Recognition of a STAS domain-containing protein by an antibody Fv

The target is a STAS domain-containing protein: MDKIPILRMGAFLLVTIQVDLYDRLALNLEADLVQMVNKTSAKGVLIDISAVSIVDSFMGRIIGNIASMSKILDAQTVVVGMQPAVAITLIELGLPLKGVHTALDMERGMKLLKSMVGDQEDDADEDQTTDDLIAE

The starting Fv: VH: QVQLVQSGAEVKKPGASVKVSCKASGYPSIWQIIHWVRQAPGQGLEWMGYILQTLDATKYNEKFRGKATMTSDTSASTAYMELSSLRSDDTAVYYCARIDDNFPILAYWGQGTTVTVSS VL: DIVMTQSPSTLSASVGDRVTITCKASQDIDDYLAWYQQKPGKAPKLLISDASSLQSGVPSRFSGSGSGTEFTLTISSLQPDDFATYFCQQYYSNAWTFGQGTKLEIK

In silico complex, binder last:
Amino acid sequence: MDKIPILRMGAFLLVTIQVDLYDRLALNLEADLVQMVNKTSAKGVLIDISAVSIVDSFMGRIIGNIASMSKILDAQTVVVGMQPAVAITLIELGLPLKGVHTALDMERGMKLLKSMVGDQEDDADEDQTTDDLIAE
Amino acid sequence: QVQLVQSGAEVKKPGASVKVSCKASGYPSIWQIIHWVRQAPGQGLEWMGYILQTLDATKYNEKFRGKATMTSDTSASTAYMELSSLRSDDTAVYYCARIDDNFPILAYWGQGTTVTVSS
Amino acid sequence: DIVMTQSPSTLSASVGDRVTITCKASQDIDDYLAWYQQKPGKAPKLLISDASSLQSGVPSRFSGSGSGTEFTLTISSLQPDDFATYFCQQYYSNAWTFGQGTKLEIK
Repeated sequence: MDKIPILRMGAFLLVTIQVDLYDRLALNLEADLVQMVNKTSAKGVLIDISAVSIVDSFMGRIIGNIASMSKILDAQTVVVGMQPAVAITLIELGLPLKGVHTALDMERGMKLLKSMVGDQEDDADEDQTTDDLIAE
Repeated sequence: QVQLVQSGAEVKKPGASVKVSCKASGYPSIWQIIHWVRQAPGQGLEWMGYILQTLDATKYNEKFRGKATMTSDTSASTAYMELSSLRSDDTAVYYCARIDDNFPILAYWGQGTTVTVSS
Repeated sequence: DIVMTQSPSTLSASVGDRVTITCKASQDIDDYLAWYQQKPGKAPKLLISDASSLQSGVPSRFSGSGSGTEFTLTISSLQPDDFATYFCQQYYSNAWTFGQGTKLEIK
């Protein structure tokens, strides 16, 4: 399976990266996630990288592309669980992820996304859940 | 190396329509997004909207909704912008432009297409 | 829409002069600002992104600064090739807007 699951929760898309990504998997994630933002009119994307211990310039570019394309589609991007070594590596590689917000964990990341989009409605009123978006 | 080549100048009468093309080449991204920018004679730049060709997704500046229609032919790497019900104040140079891969800025521009609407 | 206001509208200067062009945003746009140069009959050329990041191939005499609502473009020693109109542009919102332009005339 060369796919990372994308979970829809209300107006947001959630992705957990459980292993260090190889190139093909990272490219598939970028394509699938940006397509899903467009298809669902998502207002935010949350990417959990707490299991990622090592990043390179390619991974930094993929996260940056996701954030750039999502912003064009009216969605904010938050990365959670960034290990200190990963953050230092991105800075040393000269890849400050412009337009990417960070938070300590999923709970804080979701609160940050909600504050940025000003969404205070009950999720049930906005949530048009379609199970076919999660088919895997 | 990214290049954007637009169709040639057009002279039209009021009430007609015009379709400007923008062929993109040499870009490495799987995302093909083309912005359209208008510049009336002696005036500044005005963002008209974009088409994300890969997803067939469009966004219009509200000022141009109903006036402009953006389409694409992904197999030809070509974006189109059609202006309907032309008026003399639609006379302008129309640019297509593409964002940088790393950030949503207009790093690549076509040469412009002059559309002249006169009786 | 976020209104971008440039000043001055026209600027006359001599070769070797230091010139500064100002761009003001109607709301806080952080550093989501680009500067473009446009010569007559040509497409705009990107000079600076993120308020201060110089585009590859742009001469180092160009610099940008600012954040929030007020931004400047500076040319430290004006050259004949710098005769052009300069535009700022915000991309903080998805409704992109440009400043009205500053025409730089070299005497």

Binder residues are marked HC (heavy chain) or LC (light chain) and numbered sequentially along each chain; unmarked residues are the target's. All structures and binding effects are computed, not measured.

The site spans two helical stretches, E30 to N38 and G60 to L73, and the loop residues D74 and L95 to G99. At the start, HC side chains cover the nonpolar V34, M69 and I72, while the LC meets K71, D74 and K98. Each candidate is built on and compared with the baseline, the best design so far.

1. The candidate changes HC L to W at position 52, L to H at 55 and A to N at 57. HC L52 rests on M69, HC L55 lies against Q35 and N38, and HC A57 grazes N38. Per the model, the trio probably impairs recognition severely. No reliable pose emerges, so contacts cannot explain the loss.

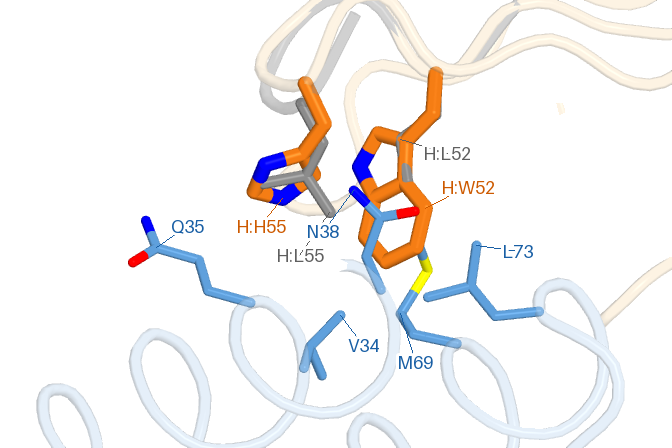
HC L to W at 52 and L to H at 55 are overlaid on the baseline pose near Q35, N38 and M69, with old side chains gray, new ones orange and target residues blue. Here and below, any dashes link polar atoms that lie close in one sampled model; a bond that most other predictions lack is treated as absent in the text.

2. HC A to F at position 57 accompanies LC D to G at 50 and Y to E at 92. The old residues respectively brush N38, lie against K98 and make a backbone hydrogen bond to K71. The predicted call is greatly reduced binding. The complex cannot be placed with confidence, and no single change can be blamed.

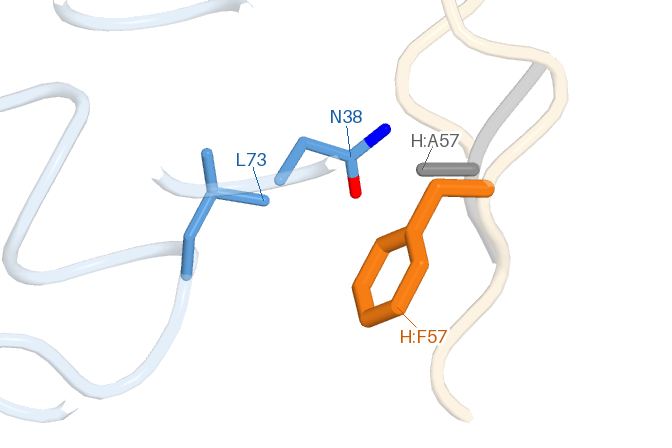
HC A to F at 57 is overlaid on the baseline pose beside N38 and L73.

3. The change is LC Y to W at position 32, where the tyrosine lies against K71 and K98. Should the binder carry it, predicted affinity rises sharply. Tryptophan keeps both contacts and adds G99, and its broader ring probably covers the lysines' aliphatic stems better. This candidate becomes the baseline.

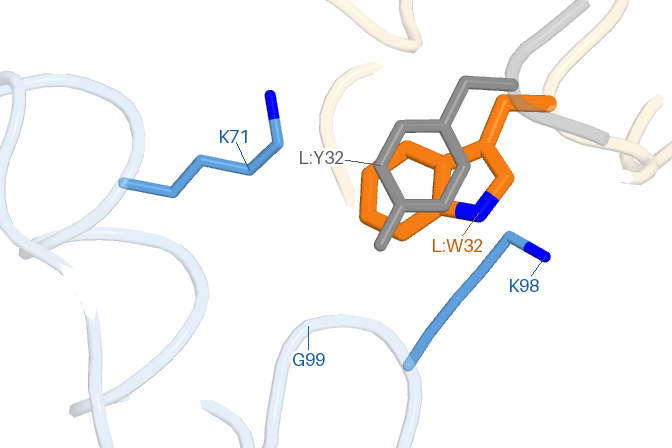
LC Y to W at 32 is shown with K71, K98 and G99.

4. HC A to Y at position 57 and N to S at 102 join LC N to S at 94. HC A57 skims N38 and L73, HC N102 skims R61, N65 and S68, and LC N94 hydrogen-bonds to D74 and the K71 backbone. One would expect this candidate to bind far more weakly than the baseline. The pose shifts: HC Y57 meets L73, HC S102 has no lasting partner, and LC S94 holds only D74. Serine may be too short to bridge both partners, though its effect is not isolated.

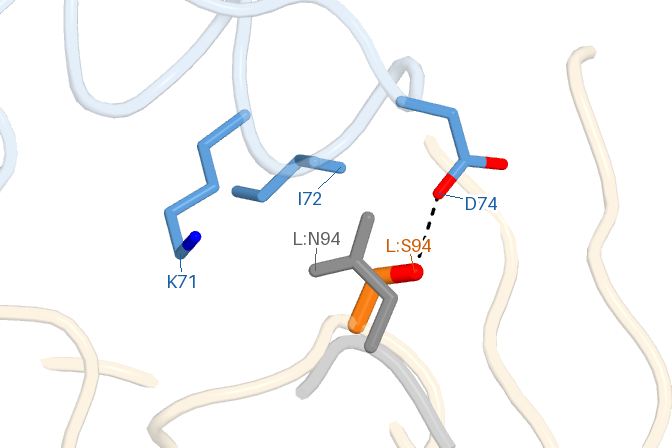
LC N to S at 94 is shown with K71, I72 and D74.

5. HC N to Y at position 102 replaces the asparagine that grazes R61, N65 and S68. Per the model, this probably impairs recognition. The tyrosine settles against R61 alone, a contact that does not explain the decline.

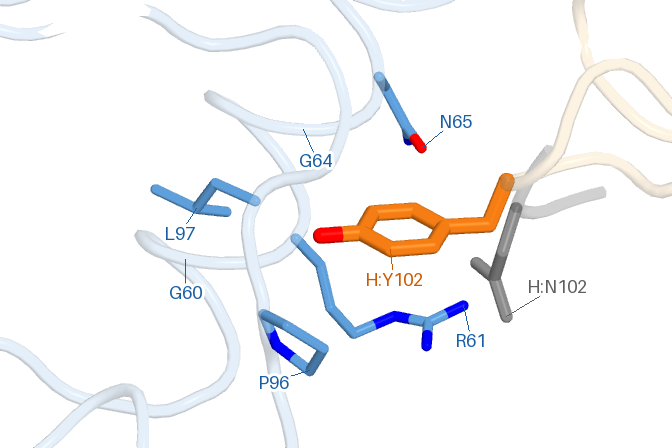
HC N to Y at 102 is shown near R61, G64 and N65.

6. LC Y to H at position 92 alters a residue whose backbone hydrogen-bonds to K71. The predicted call is essentially unchanged binding. The bond persists, presumably because it needs only the main chain, while HC F103 leaves K98. The baseline stands.

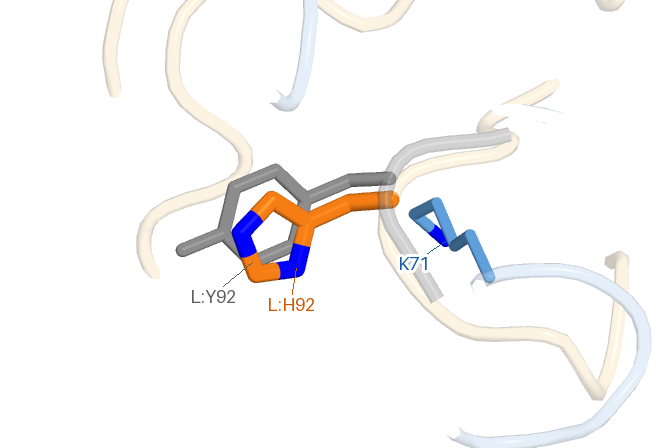
LC Y to H at 92 is shown beside K71.

7. HC L to F at position 52 joins HC N to Y at 102 and LC Y to H at 92. The old residues respectively rest on M69, skim R61, N65 and S68, and bond to K71. With all three changes, predicted affinity rises. HC F52 spans M69, I72 and L73, and LC H92 keeps its bond. HC Y102 now lies against R61, G64 and L95 and hydrogen-bonds to the L97 backbone, while the HC D101 backbone gains a bond to S68. Since neither of the other changes helps alone, phenylalanine may seat the HC so that the tyrosine fits, but it is never tested singly. All three enter the baseline.

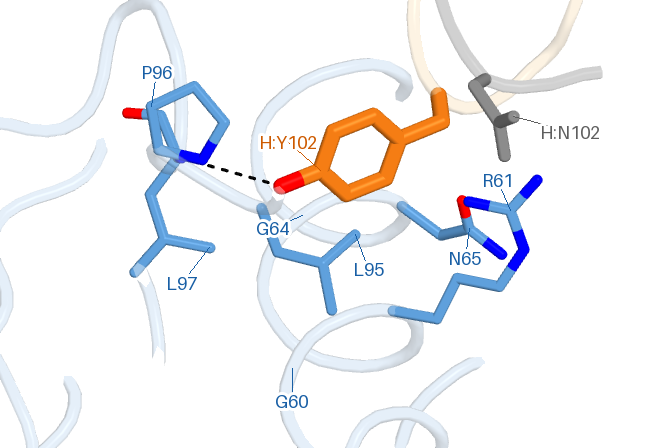
HC N to Y at 102 is shown with R61, G64, L95 and L97.

8. The HC changes are Y to H at position 50, L to R at 55 and Y to D at 102. HC Y50 touches I72 and bonds to its backbone, HC L55 covers Q35, N38 and L73, and HC Y102 reaches from R61 to L97. One would expect much weaker binding than the baseline's. No dependable pose results, so lost nonpolar packing is only a possible cause.

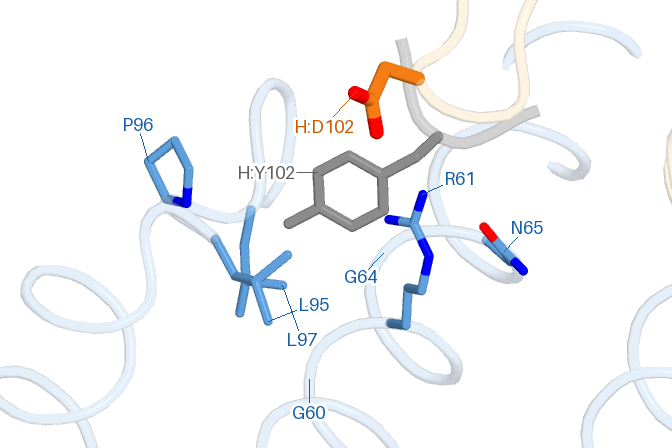
HC Y to D at 102 is overlaid on the baseline pose near R61, L95 and L97.

9. HC Y to K at position 102 replaces the side chain that engages R61, G64, L95 and L97. Per the model, recognition probably suffers. Lysine merely brushes R61, HC D101 releases S68 and M69, and HC P104 leaves S68. A flexible cation beside an arginine is likely a poor substitute for a seated ring.

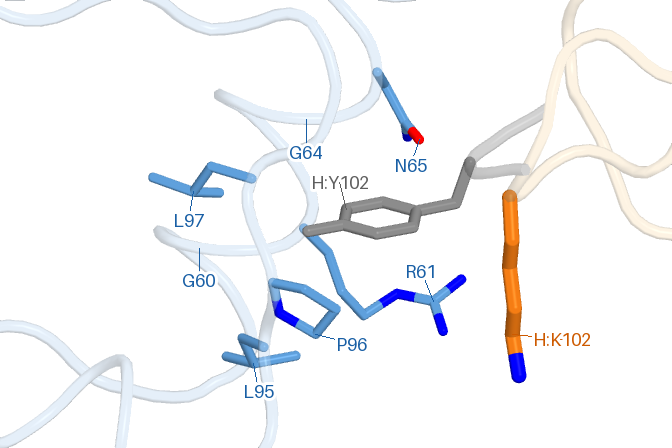
HC Y to K at 102 is shown with R61, G64, L95 and L97.

10. HC W to N at position 31 and Y to S at 102 accompany LC N to S at 94. HC W31 bonds to E30 and covers E30, A31, V34 and M69; HC Y102 links R61 with L97; LC N94 bonds to K71, I72 and D74. The predicted call is a large loss of binding. In a shifted pose, HC N31 keeps only the E30 bond and M69, HC S102 grazes N65 and S68, and LC S94 retains just D74. The smaller side chains probably give up too much contact between them.

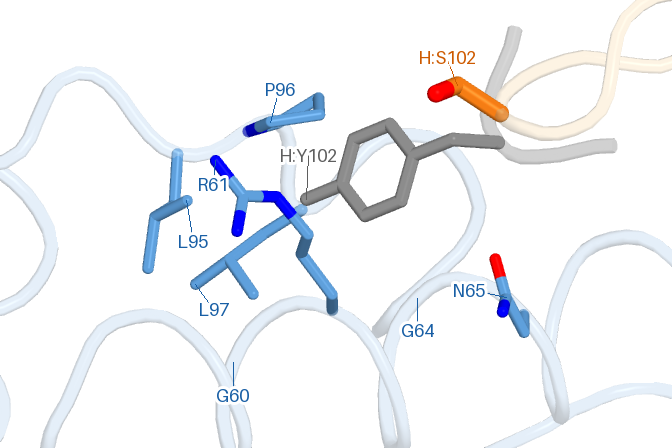
HC Y to S at 102 is shown with R61, N65, L95 and L97.

11. HC W to T at position 31 joins LC W to Y at 32 and H to L at 92. HC W31 covers the patch around V34, LC W32 meets K71, K98 and G99, and LC H92 bonds to K71. Should the binder carry these, predicted affinity falls steeply. No trustworthy pose is found, but undoing the third candidate's change plausibly contributes.

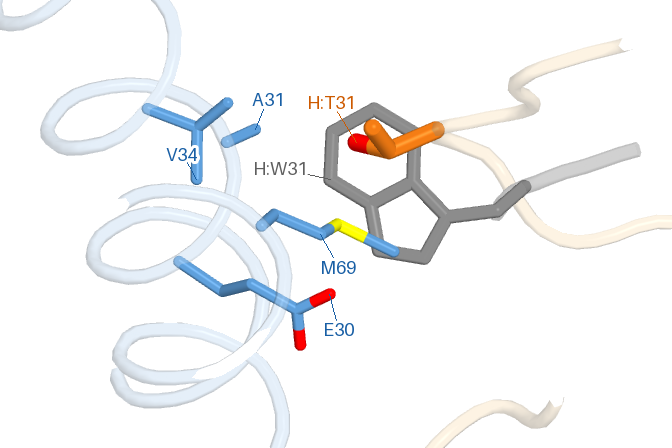
HC W to T at 31 is shown with E30, A31, V34 and M69.

12. HC D to L at position 100 alters a residue with no persistent target contact. One would expect this candidate to bind more weakly than the baseline. Leucine finds no partner either, while HC D101 loses S68 and M69 and HC I30 loses A31. The aspartate may act indirectly, by shaping its loop.

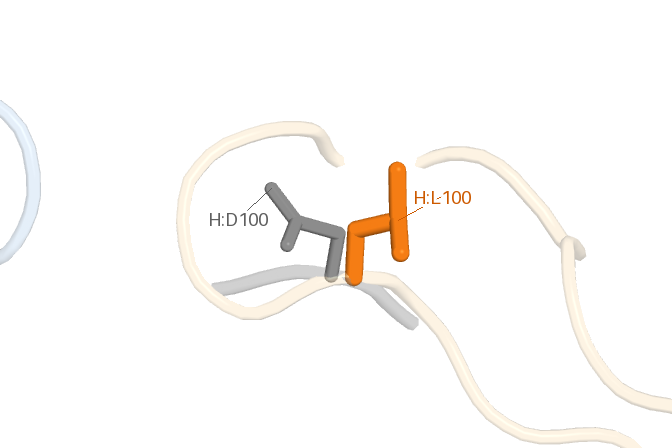
HC D to L at 100 is shown, with no target residue close enough to draw.

13. HC F to Y at position 52 and Y to E at 102 join LC W to Y at 32. The old rings respectively cover M69, I72 and L73; R61, G64 and L95; and K71, K98 and G99. Per the model, the set probably impairs recognition greatly. With no credible pose, the loss cannot be traced to particular contacts.

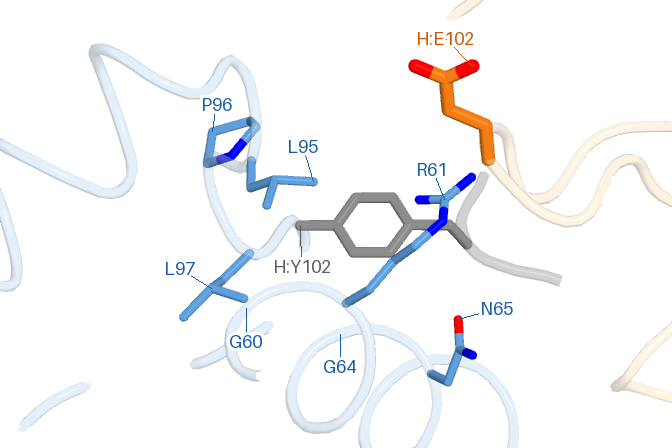
HC Y to E at 102 is overlaid on the baseline pose near R61, G64 and L95.

14. HC Y to F at position 50 and P to K at 104 accompany LC S to G at 93. HC Y50 bonds to the I72 backbone, HC P104 rests on S68, and LC S93 has no regular partner. The predicted call is reduced binding. The pose moves: HC F50 touches I72 without the bond, HC K104 meets K98, and LC G93 stays unengaged. The missing hydroxyl or looser loops could be responsible.

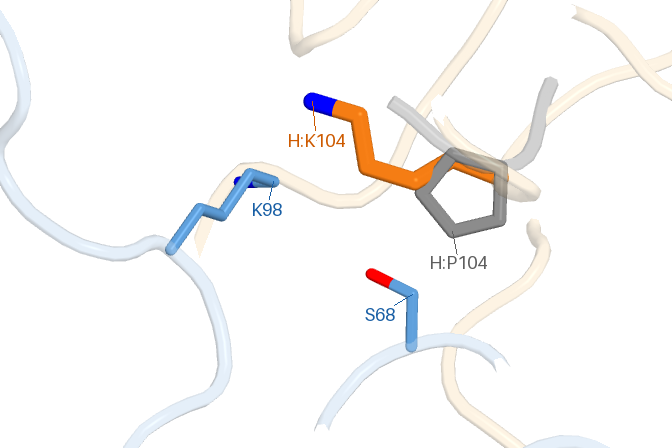
HC P to K at 104 is shown with S68 and K98.

15. HC D to H at position 101 replaces a residue that touches M69 and bonds through its backbone to S68. Should the binder carry it, predicted affinity drops sharply. Histidine only skims N65 and M69, and HC Y102 loses L95 and L97 while gaining a backbone bond to S68. The bulkier residue seems to rearrange the loop.

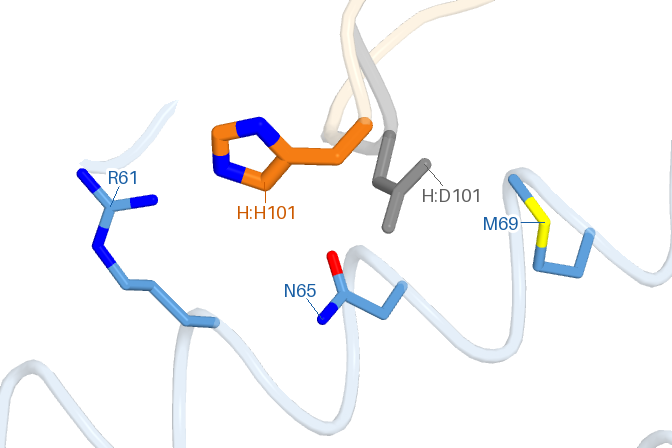
HC D to H at 101 is shown with R61, N65 and M69.

16. HC I to N at position 99 alters a residue in light contact with M69 and I72. One would expect weaker binding than the baseline's. Asparagine grazes the same pair, but HC D101 leaves M69 and HC Y102 trades L95 for P96. A polar amide may sit poorly beside this nonpolar patch.

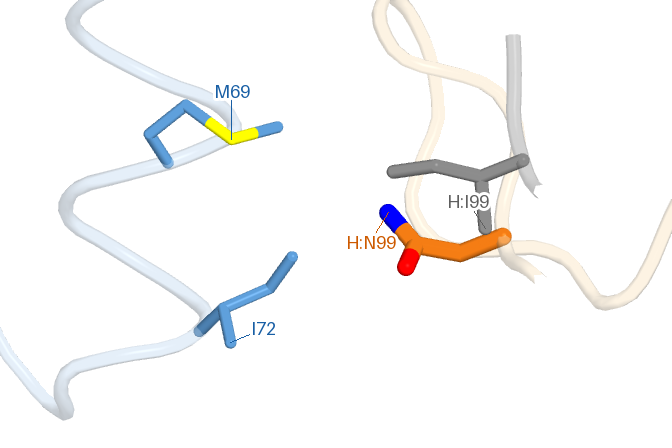
HC I to N at 99 is shown with M69 and I72.

The best design is the seventh candidate, which carries HC F52, HC Y102, LC W32 and LC H92 and is predicted to bind far better than the start: VH: QVQLVQSGAEVKKPGASVKVSCKASGYPSIWQIIHWVRQAPGQGLEWMGYIFQTLDATKYNEKFRGKATMTSDTSASTAYMELSSLRSDDTAVYYCARIDDYFPILAYWGQGTTVTVSS VL: DIVMTQSPSTLSASVGDRVTITCKASQDIDDWLAWYQQKPGKAPKLLISDASSLQSGVPSRFSGSGSGTEFTLTISSLQPDDFATYFCQQYHSNAWTFGQGTKLEIK

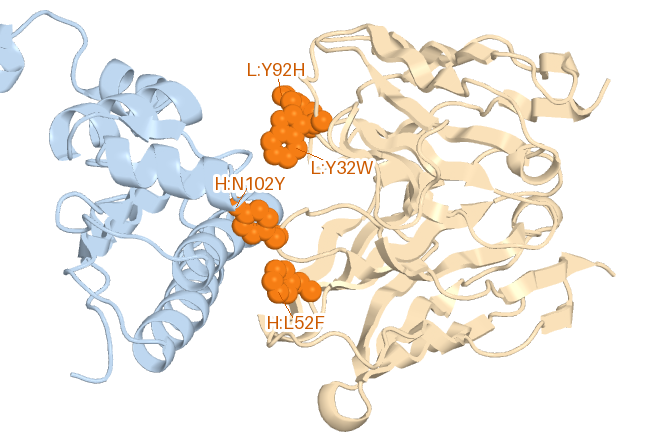
The final complex shows the target in pale blue and the binder in pale orange, with side chains that differ from the start as orange spheres.

The predictions favor aromatic cover across this site. The clearest case is LC W32 against K71 and K98, with the acidic LC D31 and LC D50 pairing with K98. On the helices they favor HC W31 over V34 and M69, and HC F52 over M69, I72 and L73, although both are judged only in combinations. HC Y102 is favored in company with HC F52 and LC H92, where it reaches L95 and L97.

The favored design also hydrogen-bonds to the target backbone through HC Y50 and LC N94, while LC position 92 accepts tyrosine or histidine. The predictions argue against lysine at HC 102, against shrinking several contact residues together, and against disturbing HC I99, D100 and D101, which appear to hold their loop in place.